# Side-chain swaps in a minibinder against a bacterial DUF2442 protein

The target is a bacterial DUF2442 domain-containing protein.

Target sequence: MITLKTPDERIKTVVFEDQSLVVGLMDGRRISTPLAWYPSLASATSAQLDEWEIIGAGDALHWARFDEDLSVSAMLRGFSSAAPSSPEADTY

Starting binder sequence: SLEDDFEFLERMRPIQKAISDFLYDLVERMAERGEDPEVVRRFYRIANRFLFYFLRILDEFERRLRAAQ

Modelled complex:
Amino acid sequence: MITLKTPDERIKTVVFEDQSLVVGLMDGRRISTPLAWYPSLASATSAQLDEWEIIGAGDALHWARFDEDLSVSAMLRGFSSAAPSSPEADTY
Amino acid sequence: SLEDDFEFLERMRPIQKAISDFLYDLVERMAERGEDPEVVRRFYRIANRFLFYFLRILDEFERRLRAAQ
């Protein structure tokens, strides 16, 4: 039997593990994304990474130092801010 | 009234989320059609910047309402 869960994709926790950003949602799911997807974060020190702020009533993270914004929706869709590395690798 | 303004804010947050979904869907559609990767990336950056400023406006509106309570 399948039951319906009511998603709650607001951010609850933020941790950094194994060169990844791990975001825990209010509904218990977690999203782990490589920091390399966000070059400003990938080159940041641990202290600078910890400067995140939850904005939009839980919908996104903001780093003022990098002017970097990261929505839960973009994370779930797999969007990266990294520049294309080559035409072959980024062919659509 | 403050109550009306909080209700207005509660209505606007789902609208921002719907616009976010629409714009991200457009990014995905452009990529699926085989658009130039650099064009898709530029469109994503523009869309994301707009969505973030929209969020900032809503957050500022909420701060002002709570300060007025």

Nothing here is measured: all structures and effects on binding are a model's predictions.

## Design 1

Carrying Glu28→Asp/Phe52→Met, the binder forms a weaker predicted interaction than the template, meaning the best design so far (here, the starting sequence). On helix 1, the shorter Asp28 still reaches target Arg77 and Phe79. On helix 2, Phe52 lies against target Ile55, His62 and Asp69, whereas Met52 meets only Asp69. Contacts with target Tyr92 and Ala82 also disappear. Either swap could be responsible, and the pair is dropped.

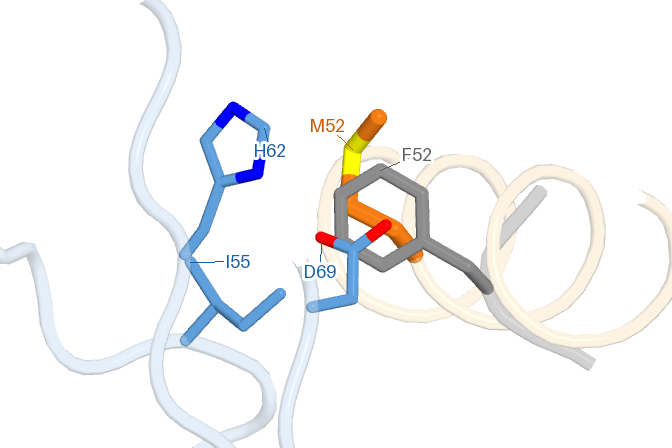
Phe52→Met beside target Ile55, His62 and Asp69, with the old side chain gray, the new one orange and target residues blue. The close-ups each come from a single predicted structure, whose polar contacts are dashed; a bond that most other predictions lack is treated as absent in the text.

## Design 2

With Lys17→Arg, the modelled complex appears about as stable as the template. Either side chain forms a salt bridge from helix 1 to target Asp59, so positive charge seems sufficient in this setting. Binder Arg41 loses its hydrogen bond to the backbone of target Ala82. The template is unchanged.

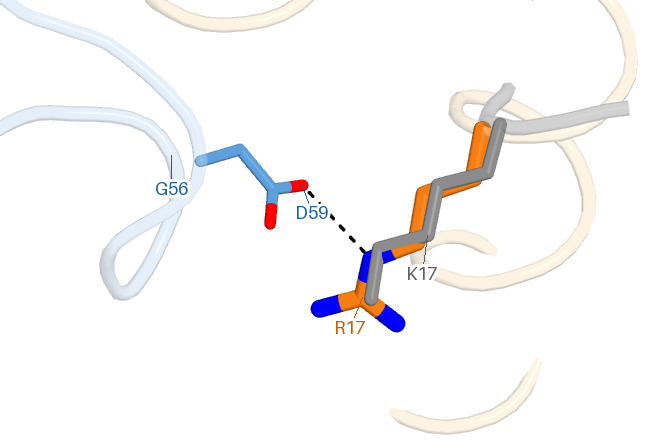
Lys17→Arg with target Gly56 and Asp59.

## Design 3

Arg41→Glu/Phe52→Asn is tried; binding drops sharply, per model. In the template, Arg41 on helix 2 hydrogen-bonds to the backbone of target Ser81 and Ala82 and rests against Ala83 and Pro84. Glutamate cannot donate such bonds, and asparagine offers target Ile55 little of phenylalanine's nonpolar surface. Both losses are plausible causes, but the binder cannot be placed reliably, so its new contacts are unknown. Neither swap is kept.

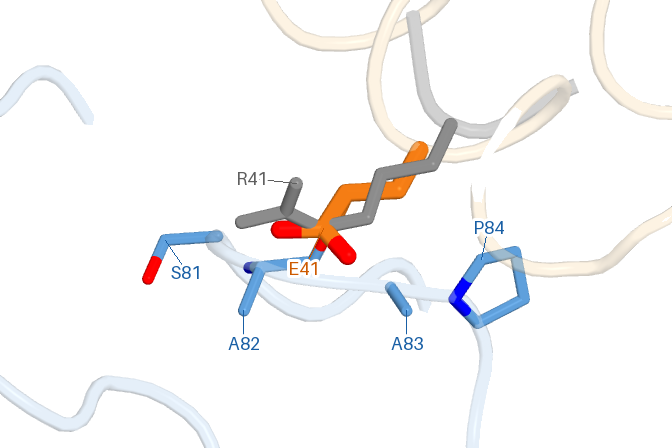
Arg41→Glu with target Ser81, Ala82, Ala83 and Pro84.

## Design 4

Consider Asp21→Pro, which is predicted to worsen binding greatly. Asp21 sits within helix 1 and pairs with target Arg77. Proline removes the charge and lacks the backbone amide hydrogen a helix relies on, so it may distort the segment that presents binder Tyr24, Asp25 and Glu28. No dependable bound arrangement emerges, and Asp21 stays.

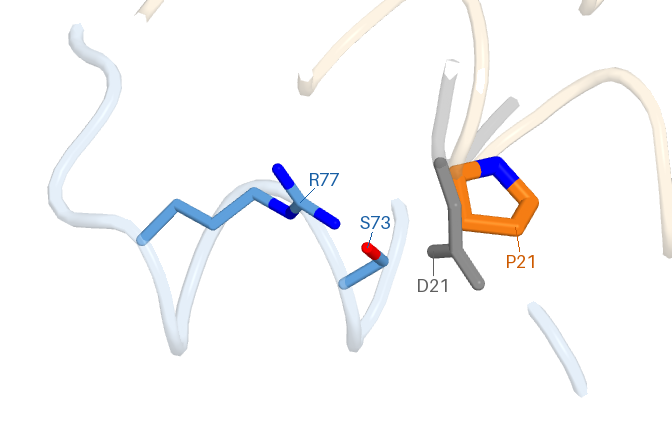
Asp21→Pro with target Ser73 and Arg77.

## Design 5

Carrying Phe52→Met alone, the binder forms a stronger predicted interaction than the template. Met52 keeps contact with target Ile55 and Asp69 and exchanges His62 for Ala60, while binder Leu55 gains contact with target Asp59. A flexible, nonpolar chain may fit these target strands better than a rigid ring. Design 1 differs from this one only by Glu28→Asp, which implicates the shorter acid in that earlier loss. This design becomes the template.

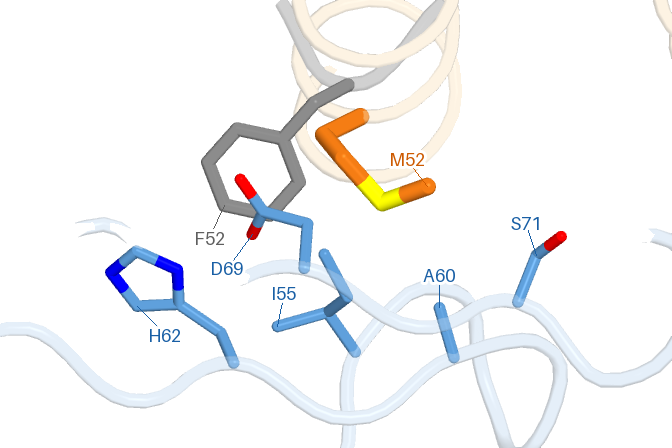
Phe52→Met among target Ile55, Ala60, His62, Asp69 and Ser71.

## Design 6

With Ser20→Lys, the computed complex appears about as stable as the template. Ser20, on helix 1, only grazes target Ser73; the longer lysine lies against it and forms a hydrogen bond. Binder Pro37 also gains target Pro84, but Met52 loses target Ile55 and Leu55 loses target Asp59. The gains and losses may cancel, and the swap is not adopted.

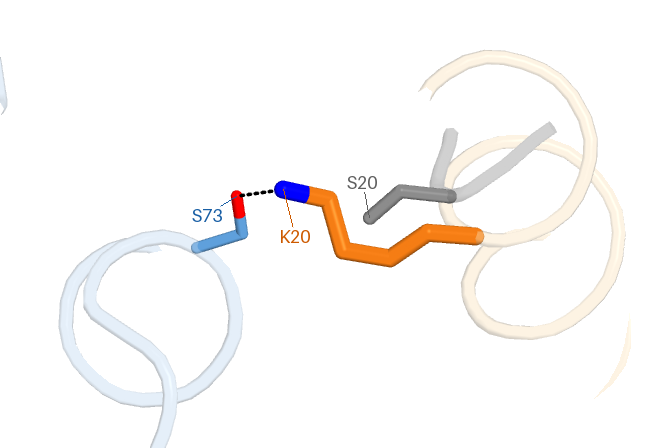
Ser20→Lys with target Ser73.

## Design 7

Glu38→Ser/Met52→Glu is tried; predicted binding drops. On helix 2, Glu38 has only a marginal contact with target Ala89, and serine makes no lasting one. Glu52 still meets target Ile55 and adds a hydrogen bond to His62, but it brings negative charge close to target Asp67 and Asp69. Repulsion is a likely cost, though the swaps are not tested separately. The template remains Design 5.

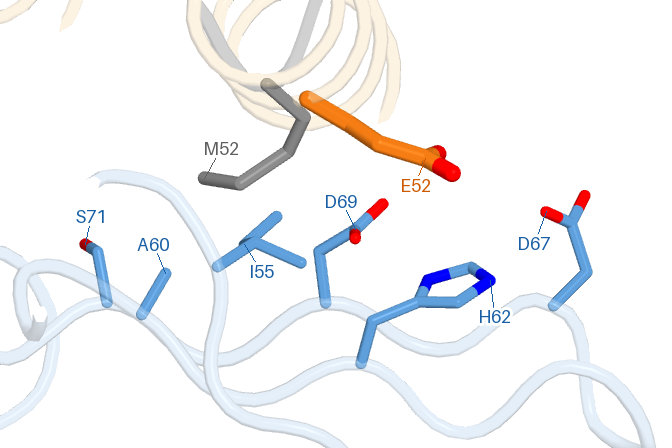
Met52→Glu among target Ile55, Ala60, His62, Asp67, Asp69 and Ser71.

## Design 8

Consider Arg42→Tyr, which worsens binding in the model. Arg42 reaches from helix 2 to hydrogen-bond with target Tyr92, whereas the tyrosine finds no consistent partner. The stiffer side chain probably cannot reproduce arginine's reach. New contacts from binder Asp21 to target Ser73 and from binder Arg41 to target Ala83 apparently do not compensate. Arg42 stays.

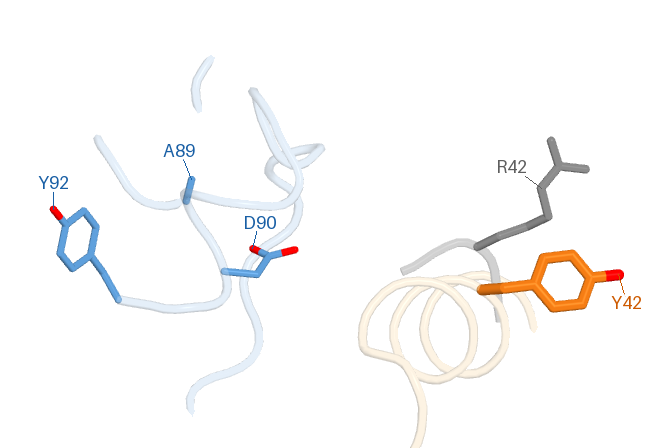
Arg42→Tyr with target Ala89, Asp90 and Tyr92.

## Design 9

Carrying Glu28→Asp/Leu55→Ala, the binder forms a weaker computed interaction than the template. Leu55, on helix 2, rests on target Gly56 and Asp59, while alanine scarcely reaches Gly56; binder Asp59 gains contact with target Ile55. Asp28 retains both target Arg77 and Phe79, so its contacts reveal no defect, although Designs 1 and 5 make it a suspect. The share due to alanine is unresolved, and the pair is set aside.

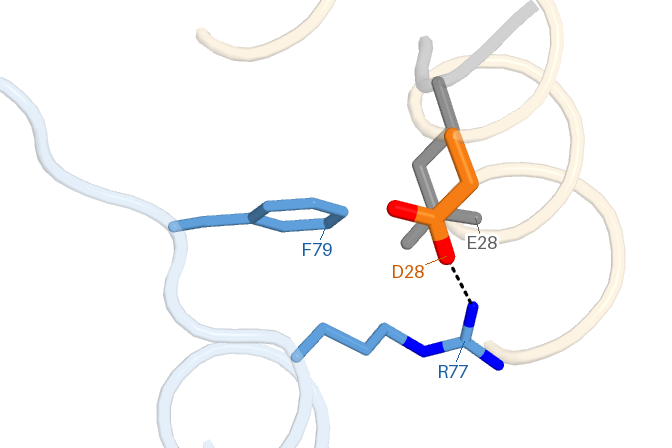
Glu28→Asp with target Arg77 and Phe79.

## Design 10

With Met52→Phe/Leu55→Glu, the modelled complex appears far less stable than the template. The first swap undoes the change from Design 5. The second puts an acid where leucine touches target Gly56 and the acidic Asp59. Repulsion and the cost of burying a charge could explain the large drop, but the binder's placement is too uncertain to check this. Both swaps are discarded.

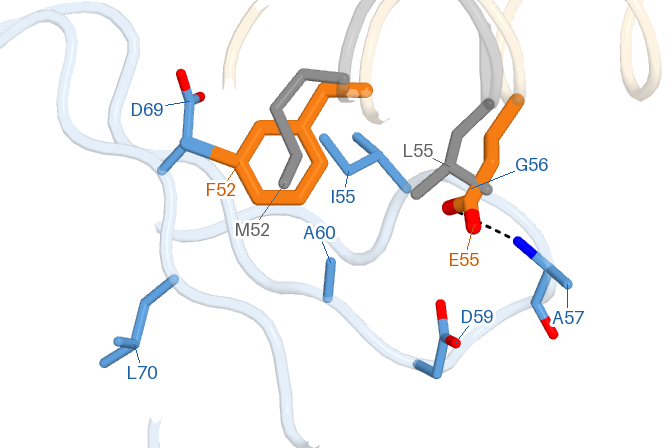
Met52→Phe/Leu55→Glu with target Ile55, Gly56, Ala57, Asp59, Ala60, Asp69 and Leu70.

## Design 11

Lys17→Arg/Arg33→Ala is tried; binding rises, per model. In the current template, Lys17 merely brushes target Ser73, and arginine restores the salt bridge to target Asp59. That may explain the contrast with Design 2, where lysine already makes the bridge. Position 33, on helix 1, has no persistent target contact before or after, but an indirect contribution cannot be excluded. Both swaps enter the template.

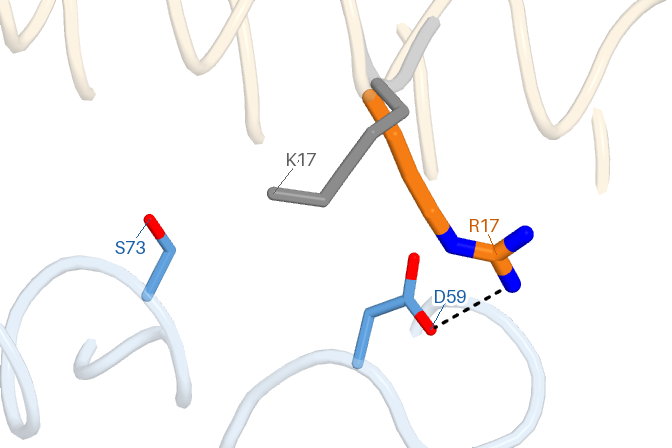
Lys17→Arg with target Asp59 and Ser73.

## Design 12

Consider Leu55→His/Asp59→Asn, which is expected to weaken binding severely. In the template, Leu55 covers target Ile55, Gly56 and Asp59, while the binder's own Asp59, a turn further along helix 2, hydrogen-bonds to the backbone of target Gly56 and Ala57. A polar ring may fit this loop poorly, and a neutral amide may hold its backbone less firmly. The model settles on no trustworthy complex that could distinguish these ideas. The template stands.

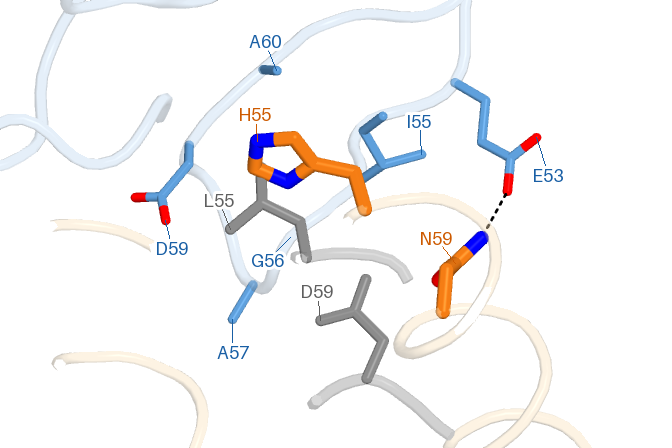
Leu55→His/Asp59→Asn with target Glu53, Ile55, Gly56, Ala57, Asp59 and Ala60.

## Design 13

Carrying Ser20→Lys/Leu55→Ala, the binder forms a stronger predicted interaction than the template. Lys20 now joins Arg17 in pairing with target Asp59, instead of bonding to Ser73 as in Design 6. Ala55 only skims target Gly56, and binder Asp59 gains contact with target Ile55. The improvement comes despite lost salt bridges from binder Asp21 to target Arg77 and from binder Arg56 to target Asp69, and despite Met52 leaving target Ala60.

A smaller residue at 55 may let the target loop settle within lysine's reach, but neither swap is tested alone on this template. Both are carried forward.

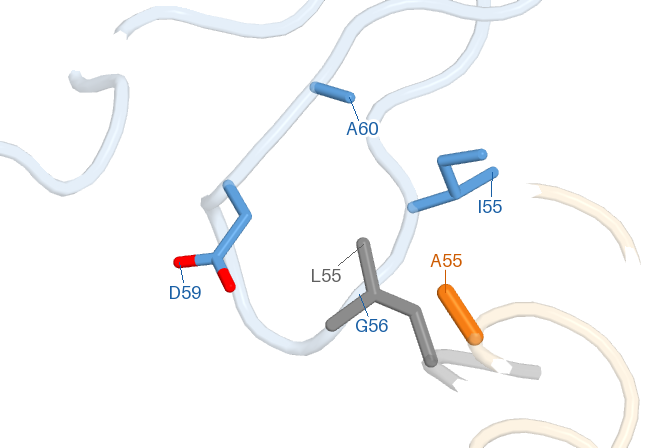
Leu55→Ala with target Ile55, Gly56, Asp59 and Ala60.

## Design 14

With Asp5→Arg, the predicted complex appears about as stable as the template. Position 5 lies near the start of helix 1, and neither side chain holds on to the target, which probably explains why reversing the charge matters so little. Asp5 is retained.

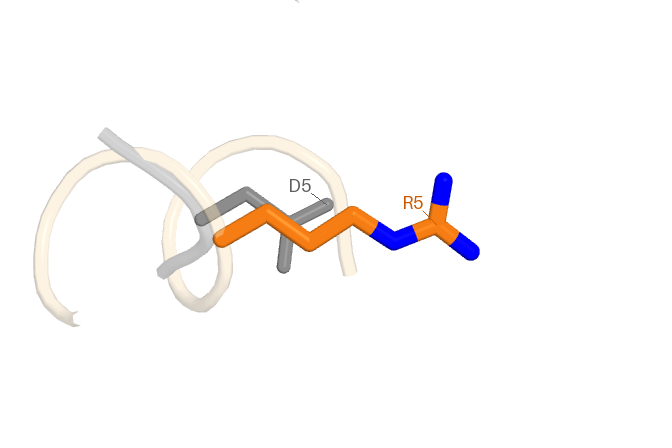
Asp5→Arg, with no target residue near enough to draw.

## Design 15

Arg11→Glu is tried; binding holds roughly steady, per model. This reversal on helix 1 runs in the opposite direction, and again neither residue has a regular target partner. Together with Design 14, it suggests that modest changes in charge away from the interface are tolerated. The template keeps Arg11.

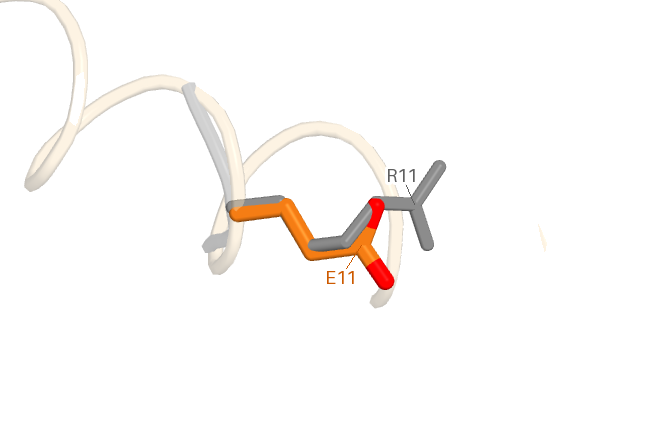
Arg11→Glu, with no target residue within drawing range.

## Design 16

Consider Arg45→Thr, which tends to leave computed binding alone. Arg45, on helix 2, has only a glancing contact with target Ser81, and threonine gives it up. Binder Arg41 also slips off target Pro84. These contacts seem to contribute little here, and the swap is not taken up.

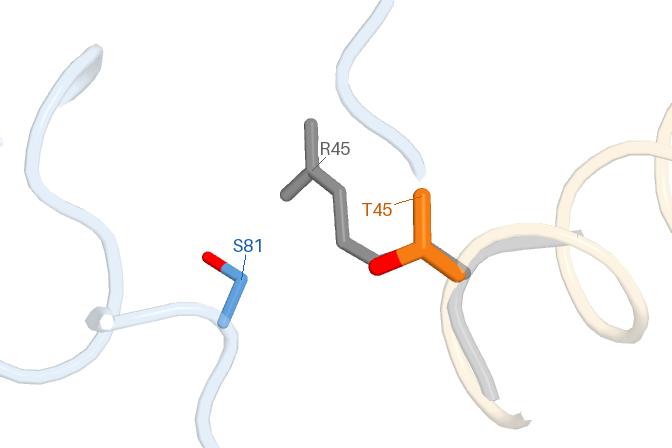
Arg45→Thr with target Ser81.

## Design 17

Carrying Met52→Leu, the binder forms a far weaker predicted interaction than the template. Met52 lies against target Ile55 and Asp69, whereas leucine meets only His62. Binder Asn48 loses its hydrogen bond to the backbone of target Asp69, and binder Arg56 and Asp59 both leave target Ile55. Salt bridges gained with target Arg77 and Glu53 do not make up the difference. Both side chains are nonpolar, so shape is the likely issue: branched leucine may shift how helix 2 sits on the strands. Met52 stays.

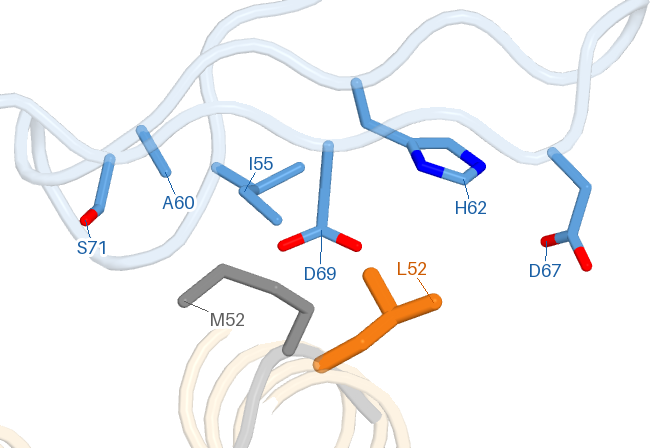
Met52→Leu among target Ile55, Ala60, His62, Asp67, Asp69 and Ser71.

## Design 18

With Arg17→Asp/Asp59→Thr, the modelled complex appears much less stable than the template. Asp17 loses the salt bridge to target Asp59 and now carries the same charge as that residue. Binder Thr59 hardly reaches target Gly56, giving up the backbone hydrogen bonds and the contact with target Ile55. Binder Asn48 and Arg56 also lose their holds on target Asp69 and Ile55, respectively, although contacts form with target Ser73, Arg77 and His62. Each swap plausibly removes an anchor, and neither is kept.

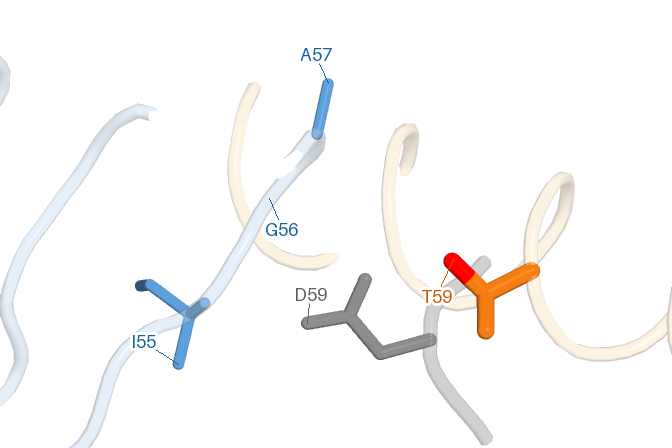
Binder Asp59→Thr with target Ile55, Gly56 and Ala57.

## What this target wants from a binder

The best design overall is Design 13, which carries Lys17→Arg/Ser20→Lys/Arg33→Ala/Phe52→Met/Leu55→Ala. It is predicted to bind far better than the starting binder, and its interface is modelled with confidence.

Final binder sequence: SLEDDFEFLERMRPIQRAIKDFLYDLVERMAEAGEDPEVVRRFYRIANRFLMYFARILDEFERRLRAAQ

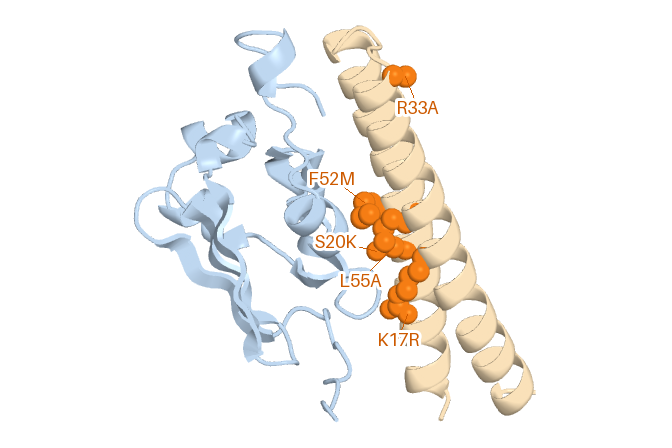
The whole final complex, with the target pale blue, the binder pale orange and side chains that differ from the start as orange spheres.

On helix 1, the predictions favor long, positive side chains at 17 and 20 facing target Asp59, and acids at 25 and 28 facing target Arg77, with glutamate preferred at 28. Binder Tyr24 hydrogen-bonds to target Ser71 and, with binder Val27 and Tyr44, covers target Phe79, though these positions are never swapped.

On helix 2, they favor flexible, nonpolar methionine at 52 against target Ile55 and Asp69, ahead of phenylalanine and well ahead of leucine. They also favor keeping binder Asp59 against the backbone of target Gly56 and Ala57, and arginines at 41 and 42 near the target's C-terminal loop; of these, only Arg42 is tested alone. Position 55 accommodates leucine or, alongside Arg17 and Lys20, alanine.

The predictions argue against proline within helix 1 and, on the evidence of paired swaps, against acids at 17, 52 or 55, where the target is itself acidic, or histidine at 55. Positions 5, 11 and 45 tolerate the changes tried. Overall, they favor matching the target's local charges while preserving the close fit of helix 2 around target Ile55.